# Shaping a minibinder for a C1q domain

The target, a C1q domain-containing protein from Amniota, poses a problem of mixed chemistry. Its strands display aliphatic and aromatic side chains beside charged groups and exposed backbone, so a binder must cover greasy patches while accommodating their polar neighbours.

Target sequence: VAFYAGLKNPHEGYEVLKFDDVVPNLGNNYDATSKFTCNIPGTYFFTYHVLMRGGDGTSMWADLCKNGQVRASAIAQDADQNYDYASNSVILHLDAGDEVFIKLDGGKAHGGNSNKYSTFSGFIIYSD

The starting design, a 71-residue minibinder with two helices: QKEALIRIYELELSAKRRLIRFIERKLRKARAKAATSSKARREARSLARKRQKNREAFEFAEAELIEVRRQ

A model of the two together, with the target as the first chain:
């Protein structure tokens, strides 16, 4: 189980980020809802990188959520330029049916078309 | 493998604690200005929500580590 997806379109506010530029999706666990859905219970690694689009004095927060509950947060803050990243990684135990997704908690995410400026990826470390 | 996993969880918890302290620092600054700035007041409320979410994420990761150690 492994996936790697890029963010094509810009997002803002409090939206789930739709990483719809899907590259590898081994096990087909990442889908059109832009969520990773666990099939095999186990211990997983996730990482995400979101390119901020904003003006001076703005910030962007990007949360990794498991079943709607925040399990990691990342922050980008624009001091004088529009090019900054919010990124984090997390290890999570998942049961079958658990969903993992990235959600904005304020700010603006830059769209990258097929350039993979912003990415969400993960893989299983070991199964239960 | 278990020992390596425990160490990784410990590093994750340490990083989460540092993020929470960073949020708390920003929150104190926003609260200091809240009486005279509606922008700072809104920022303080937002930071308080973010602090709580990250405290809960820390507690969850801590519980996962406890479970790993018991196995």
């Amino acid at each position: 189980v492994a996936f790697y997806a890029g963010l094509k379109n810009p997002h803002e506010g409090y939206e789930v980020l739709k990483f719809d530029d899907v590259v590898p999706n081994l096990g087909n666990n990442y889908d059109a809802t832009s969520k990773f859905t666990c099939n095999i219970p186990g211990t997983y690694f996730f990482t995400y990188h979101v390119l901020m689009r904003g003006g001076d004095g703005t910030s962007m927060w990007a949360d990794l959520c498991k079943n709607g509950q925040v399990r990691a947060s990342a922050i980008a803050q624009d001091a004088d330029q529009n090019y900054d990243y919010a990124s984090n990684s997390v290890i999570l135990h998942l049961d079958a049916g658990d969903e993992v997704f990235i959600k904005l908690d304020g700010g603006k995410a830059h769209g990258g078309n097929s350039n993979k400026y912003s990415t969400f990826s993960g893989f299983i470390i070991y199964s239960d | 493998q278990k020992e390596a996993l425990i160490r990784i969880y410990e590093l994750e918890l340490s990083a989460k604690r540092r993020l929470i302290r960073f949020i708390e620092r920003k929150l104190r600054k926003a609260r200091a200005k809240a009486a005279t700035s509606s922008k700072a007041r809104r920022e303080a409320r937002s930071l308080a929500r973010k602090r709580q979410k990250n405290r809960e994420a820390f507690e969850f990761a801590e519980a996962e580590l406890i479970e790993v150690r018991r196995q």

All structures and outcomes here are predictions, with no affinity measurements behind them. Each candidate makes substitutions in the binder, starting from the best design so far and being judged against it.

## Methionine in place of Ala57, tyrosine in place of Phe60

Q: On helix 2, Ala57 rests against target Arg71, and Phe60 against target Lys66 and Arg71. What does enlarging both do?

A: The candidate ranks lower. The model cannot place it reliably, so crowding is only a guess, and neither substitution can be singled out.

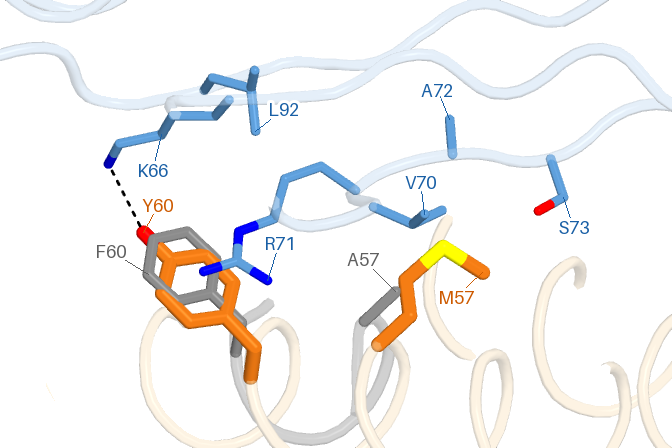
Methionine in place of Ala57 and tyrosine in place of Phe60 near target Lys66 and Arg71, with old side chains gray, new ones orange and target residues blue. Here and below, any dashes link polar atoms that lie close in one sampled model; only those that persist from model to model count as bonds in the text.

## Isoleucine in place of Leu5

Q: Leu5, on helix 1, lies against target Tyr126. Does its branching matter?

A: The ranking is essentially unchanged, and leucine stays. Isoleucine merely grazes target Ile91 and Ile125, suggesting that the exact packing here matters little.

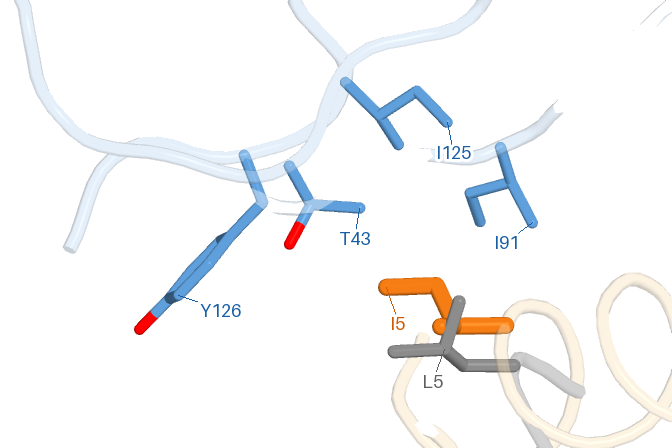
Isoleucine in place of Leu5, near target Ile91, Ile125 and Tyr126.

## Tryptophan in place of Glu12, valine in place of Glu64

Q: Glu12, on helix 1, brushes target Val90 and Ile91, while Glu64, on helix 2, hydrogen-bonds to the backbone of target His93. How do hydrophobic replacements fare?

A: They underperform badly in silico, with no dependable pose. Added bulk or the loss of a hydrogen-bonding group could be responsible.

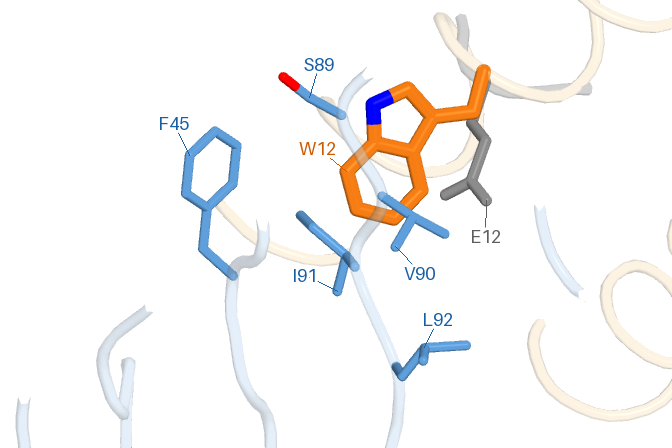
Tryptophan in place of Glu12, overlaid on the earlier design's pose near target Val90 and Ile91.

## Phenylalanine in place of Tyr9, arginine in place of Glu12

Q: Tyr9, on helix 1, covers target Ile91, which Glu12 skims. What follows from removing a hydroxyl and reversing a charge?

A: By the model, binding becomes far less likely. No convincing pose emerges, so contacts cannot show which substitution is responsible.

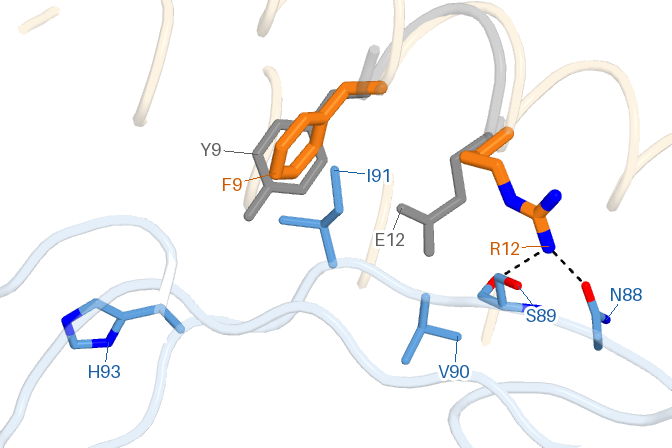
Phenylalanine in place of Tyr9 and arginine in place of Glu12, near target Val90 and Ile91.

## Glutamate in place of Lys53

Q: Lys53, on helix 2, touches target Val70 and forms a salt bridge with target Asp105. What does the opposite charge do?

A: It is expected to enhance affinity and is carried forward. Glu53 still touches target Val70 but sits near target Asp63 and Asp105, normally a repulsive arrangement. Meanwhile, binder Lys50 trades its hydrogen bond to the Asp105 backbone for a salt bridge with Asp63, which may outweigh the repulsion.

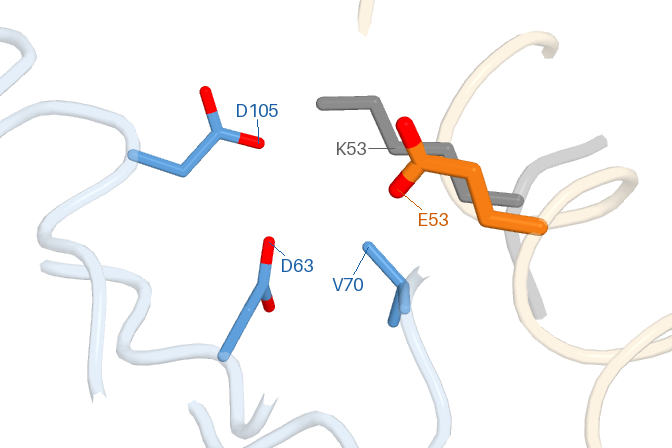
Glutamate in place of Lys53, near target Asp63, Val70 and Asp105.

## Glutamine in place of Lys26

Q: Lys26, on helix 1, just reaches target Gln77. Does its charge count?

A: The candidate ranks about level, so lysine remains. Gln26 has no lasting contact, while binder Leu5 gains packing against target Ile91. The charge apparently contributes little in this design.

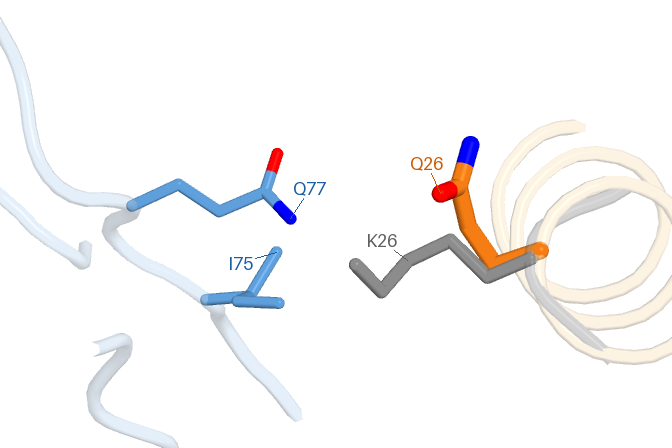
Glutamine in place of Lys26, near target Ile75 and Gln77.

## Serine in place of Gln1, leucine in place of Ile8

Q: Gln1, in the terminal loop, has no settled partner, and Ile8, on helix 1, meets target Ile91. What comes of changing both?

A: This candidate outperforms the best design so far in silico, and both substitutions are kept. Ser1 remains unengaged and Leu8 meets the same isoleucine, so contacts do not explain the gain. Leucine's greater helix propensity might contribute.

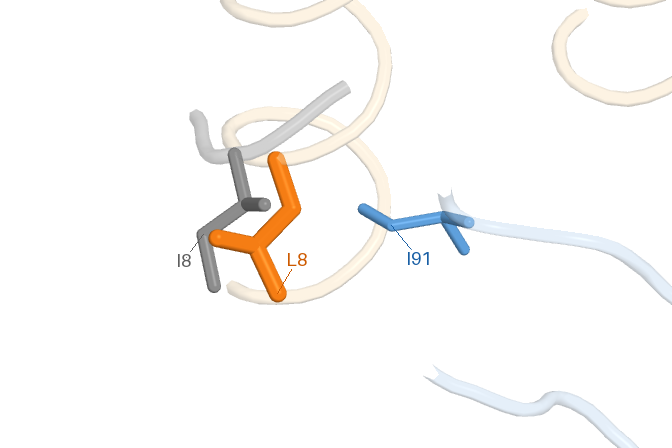
Leucine in place of Ile8, beside target Ile91.

## Alanine in place of Glu53 and of Glu64

Q: Glu53 touches target Val70 near the acidic pair, and Glu64 lies against target His93, bonding to its backbone. What if both are trimmed?

A: The modelled interface deteriorates sharply. Ala53 still reaches target Val70, but Ala64 loses contact. Binder Lys50 also gives up target Asp63 and regains its bond to the target Asp105 backbone. Either loss could matter.

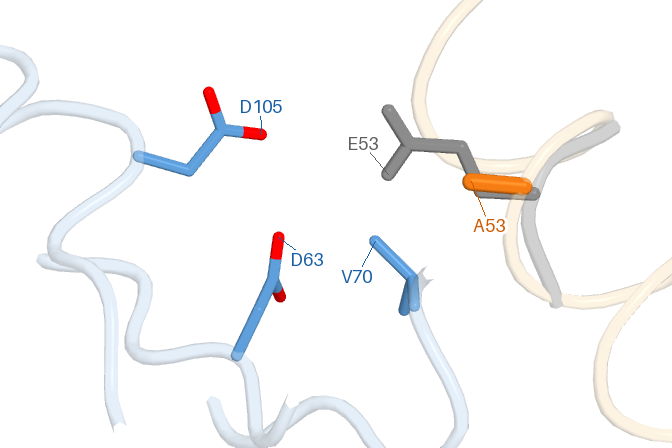
Alanine in place of Glu53, near target Asp63, Val70 and Asp105.

## Lysine in place of Glu56, methionine in place of Glu64

Q: On helix 2, Glu56 grazes target Arg71, and Glu64 holds the backbone of target His93. How does replacing these acids turn out?

A: It is expected to reduce affinity greatly. Met64 touches target His93 without the hydrogen bond, Lys56 finds no stable partner, and binder Phe60 leaves target Lys66. The missing bond and repulsion from target Arg71 are both plausible causes.

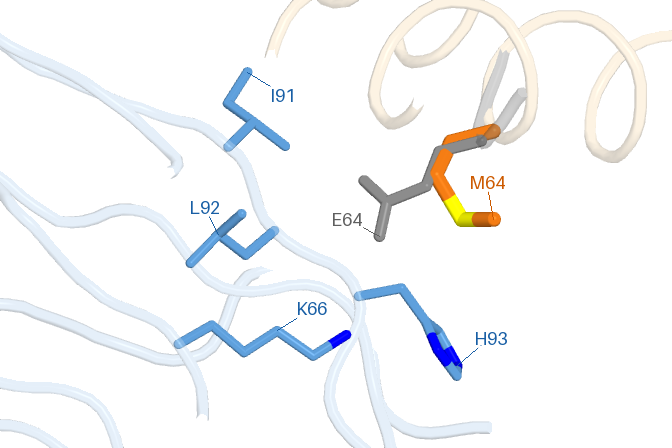
Methionine in place of Glu64, near target Lys66 and His93.

## Tyrosine in place of Ser1, methionine in place of Leu8

Q: Ser1 makes no steady contact, and Leu8 sits against target Ile91. What do longer side chains bring?

A: The candidate underperforms in silico. Tyr1 reaches target Tyr126 and Met8 retains target Ile91, but binder Lys26 loses a hydrogen bond it has acquired with target Gln77. That loss may offset the added packing.

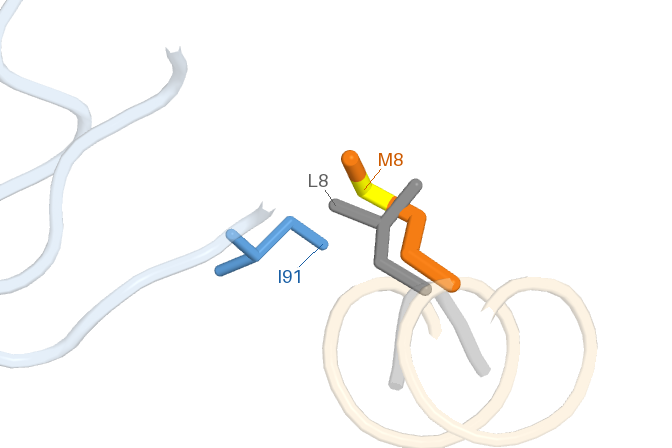
Methionine in place of Leu8, beside target Ile91.

## Glutamate in place of Lys26, leucine in place of Asn54

Q: Lys26 hydrogen-bonds to target Gln77, and Asn54, on helix 2, to target Ser73. How do an acid and a hydrocarbon compare?

A: They rank far lower. Glu26 disengages, Leu54 touches target Ser73 without bonding, and binder Phe22 slips off target Ile75. Covering a hydroxyl without offering it a partner may be costly, though neither substitution is isolated.

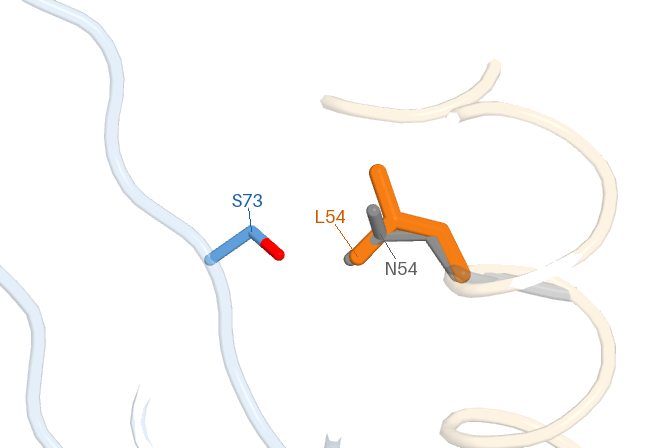
Leucine in place of Asn54, beside target Ser73.

## Leucine in place of Lys50

Q: Lys50, on helix 2, lies along target Trp61 and forms salt bridges with target Asp63 and Asp105. How does a nonpolar residue do here?

A: The design is much less likely to bind, by the model. Leu50 preserves the tryptophan contact, which points to the lost salt bridges as the cause.

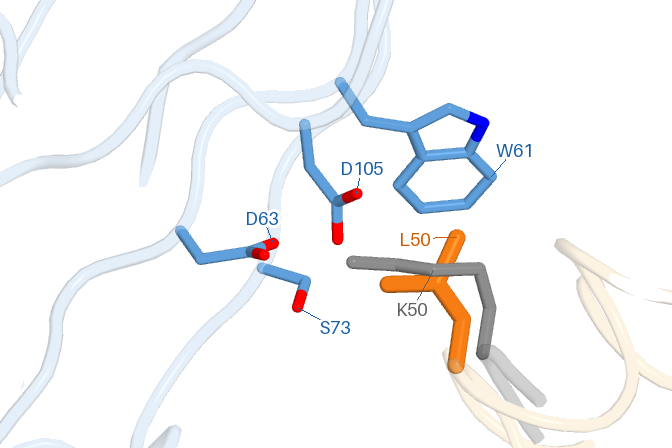
Leucine in place of Lys50, near target Trp61, Asp63 and Asp105.

## Histidine in place of Ser46

Q: Ser46, on helix 2, has no consistent target contact. What does an imidazole ring change?

A: The modelled interface improves, and histidine is retained. His46 leans on target Trp61 and hydrogen-bonds to both the backbone and side chain of target Asp105, against which binder Lys50 now also packs. A polar ring probably suits this junction of aromatic and acidic surface.

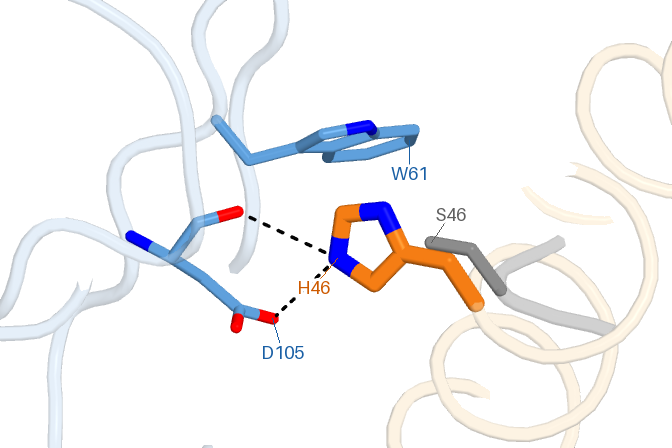
Histidine in place of Ser46, near target Trp61 and Asp105.

## Isoleucine in place of Phe60

Q: Phe60 spans target Lys66 and Arg71. Does it need to be aromatic?

A: Predicted affinity holds roughly steady, and phenylalanine stays. Of the pair, Ile60 keeps only Arg71, but binder Glu64 gains a salt bridge to that arginine, perhaps compensating.

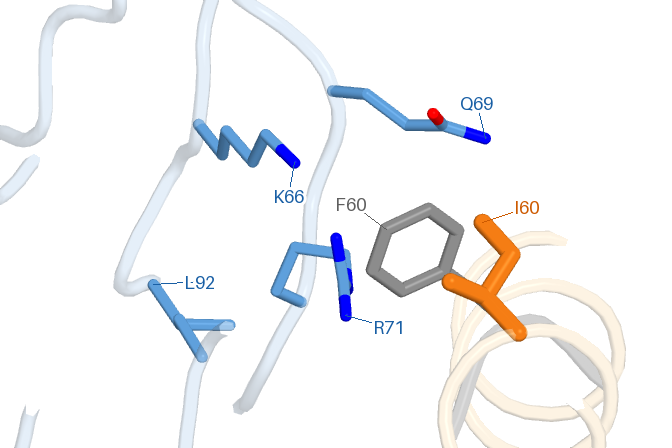
Isoleucine in place of Phe60, near target Lys66 and Arg71.

## Tryptophan in place of Glu12

Q: Glu12 now rests on target Val90 and hydrogen-bonds to the backbone of target Ile91. What does tryptophan do on its own?

A: A large reduction in affinity is expected. Trp12 keeps target Val90 but bonds to the backbone of target Ser89 instead. Its bulky indole, a hydrogen-bond donor, probably cannot stand in for the accepting carboxylate.

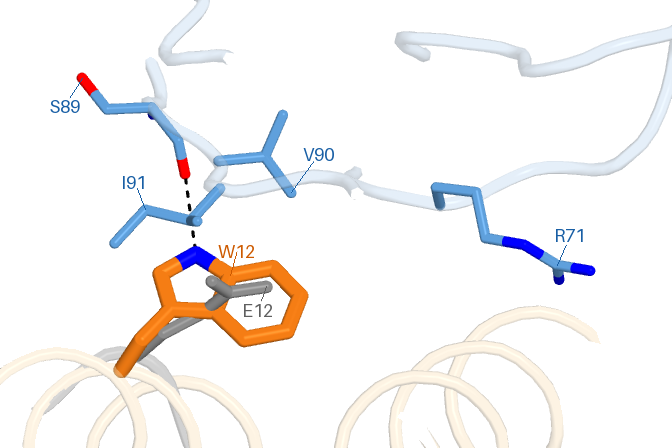
Tryptophan in place of Glu12, near target Ser89, Val90 and Ile91.

## Leucine in place of Glu64

Q: Glu64 contacts target Leu92 and His93 and bonds to the latter's backbone. How does leucine compare?

A: It ranks lower, and glutamate stays. Leu64 only skims target Ile91, Leu92 and His93. Like valine, alanine and methionine, it lacks the carboxylate, so the backbone bond is probably what is missed.

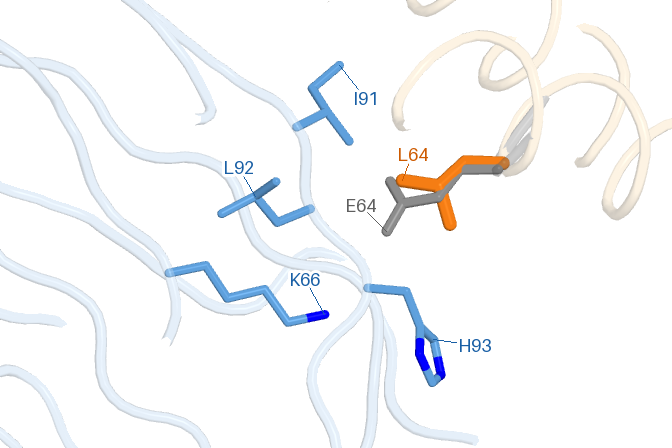
Leucine in place of Glu64, near target Leu92 and His93.

## The resulting design

The best design overall has serine in place of Gln1, leucine in place of Ile8, histidine in place of Ser46 and glutamate in place of Lys53. It ranks far higher than the start, with a confidently predicted interface.

Final sequence: SKEALIRLYELELSAKRRLIRFIERKLRKARAKAATSSKARREARHLARKRQENREAFEFAEAELIEVRRQ

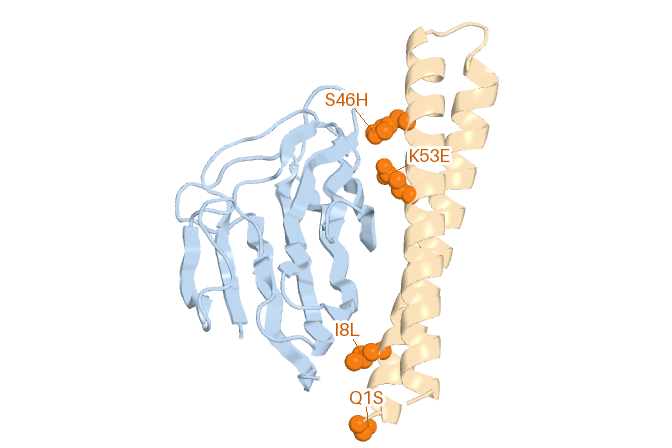
The final complex, with the target pale blue, the binder pale orange and substituted side chains as orange spheres.

## What this target wants

The predictions favor a hydrophobic stripe on binder helix 1. Leu5 meets target Tyr126, Leu8 and Tyr9 cover target Ile91, Phe22 meets target Ile75, and Ile23 meets target Trp61.

Around target Trp61, Asp63 and Asp105, they favor a polar ring at binder position 46 and a long cationic side chain at 50, with glutamate preferred to lysine at 53. Carboxylates at binder positions 12 and 64 accept hydrogen bonds from the target backbone at Ile91 and His93. Binder Lys16 bonds to the backbone of target Arg71, and binder Asn54 to target Ser73.

The model tolerates isoleucine at binder position 5 or 60 and glutamine at 26. It argues against hydrophobic replacements for binder Glu12, Lys50 and Glu64, where packing alone seems a poor exchange for a well-placed polar group.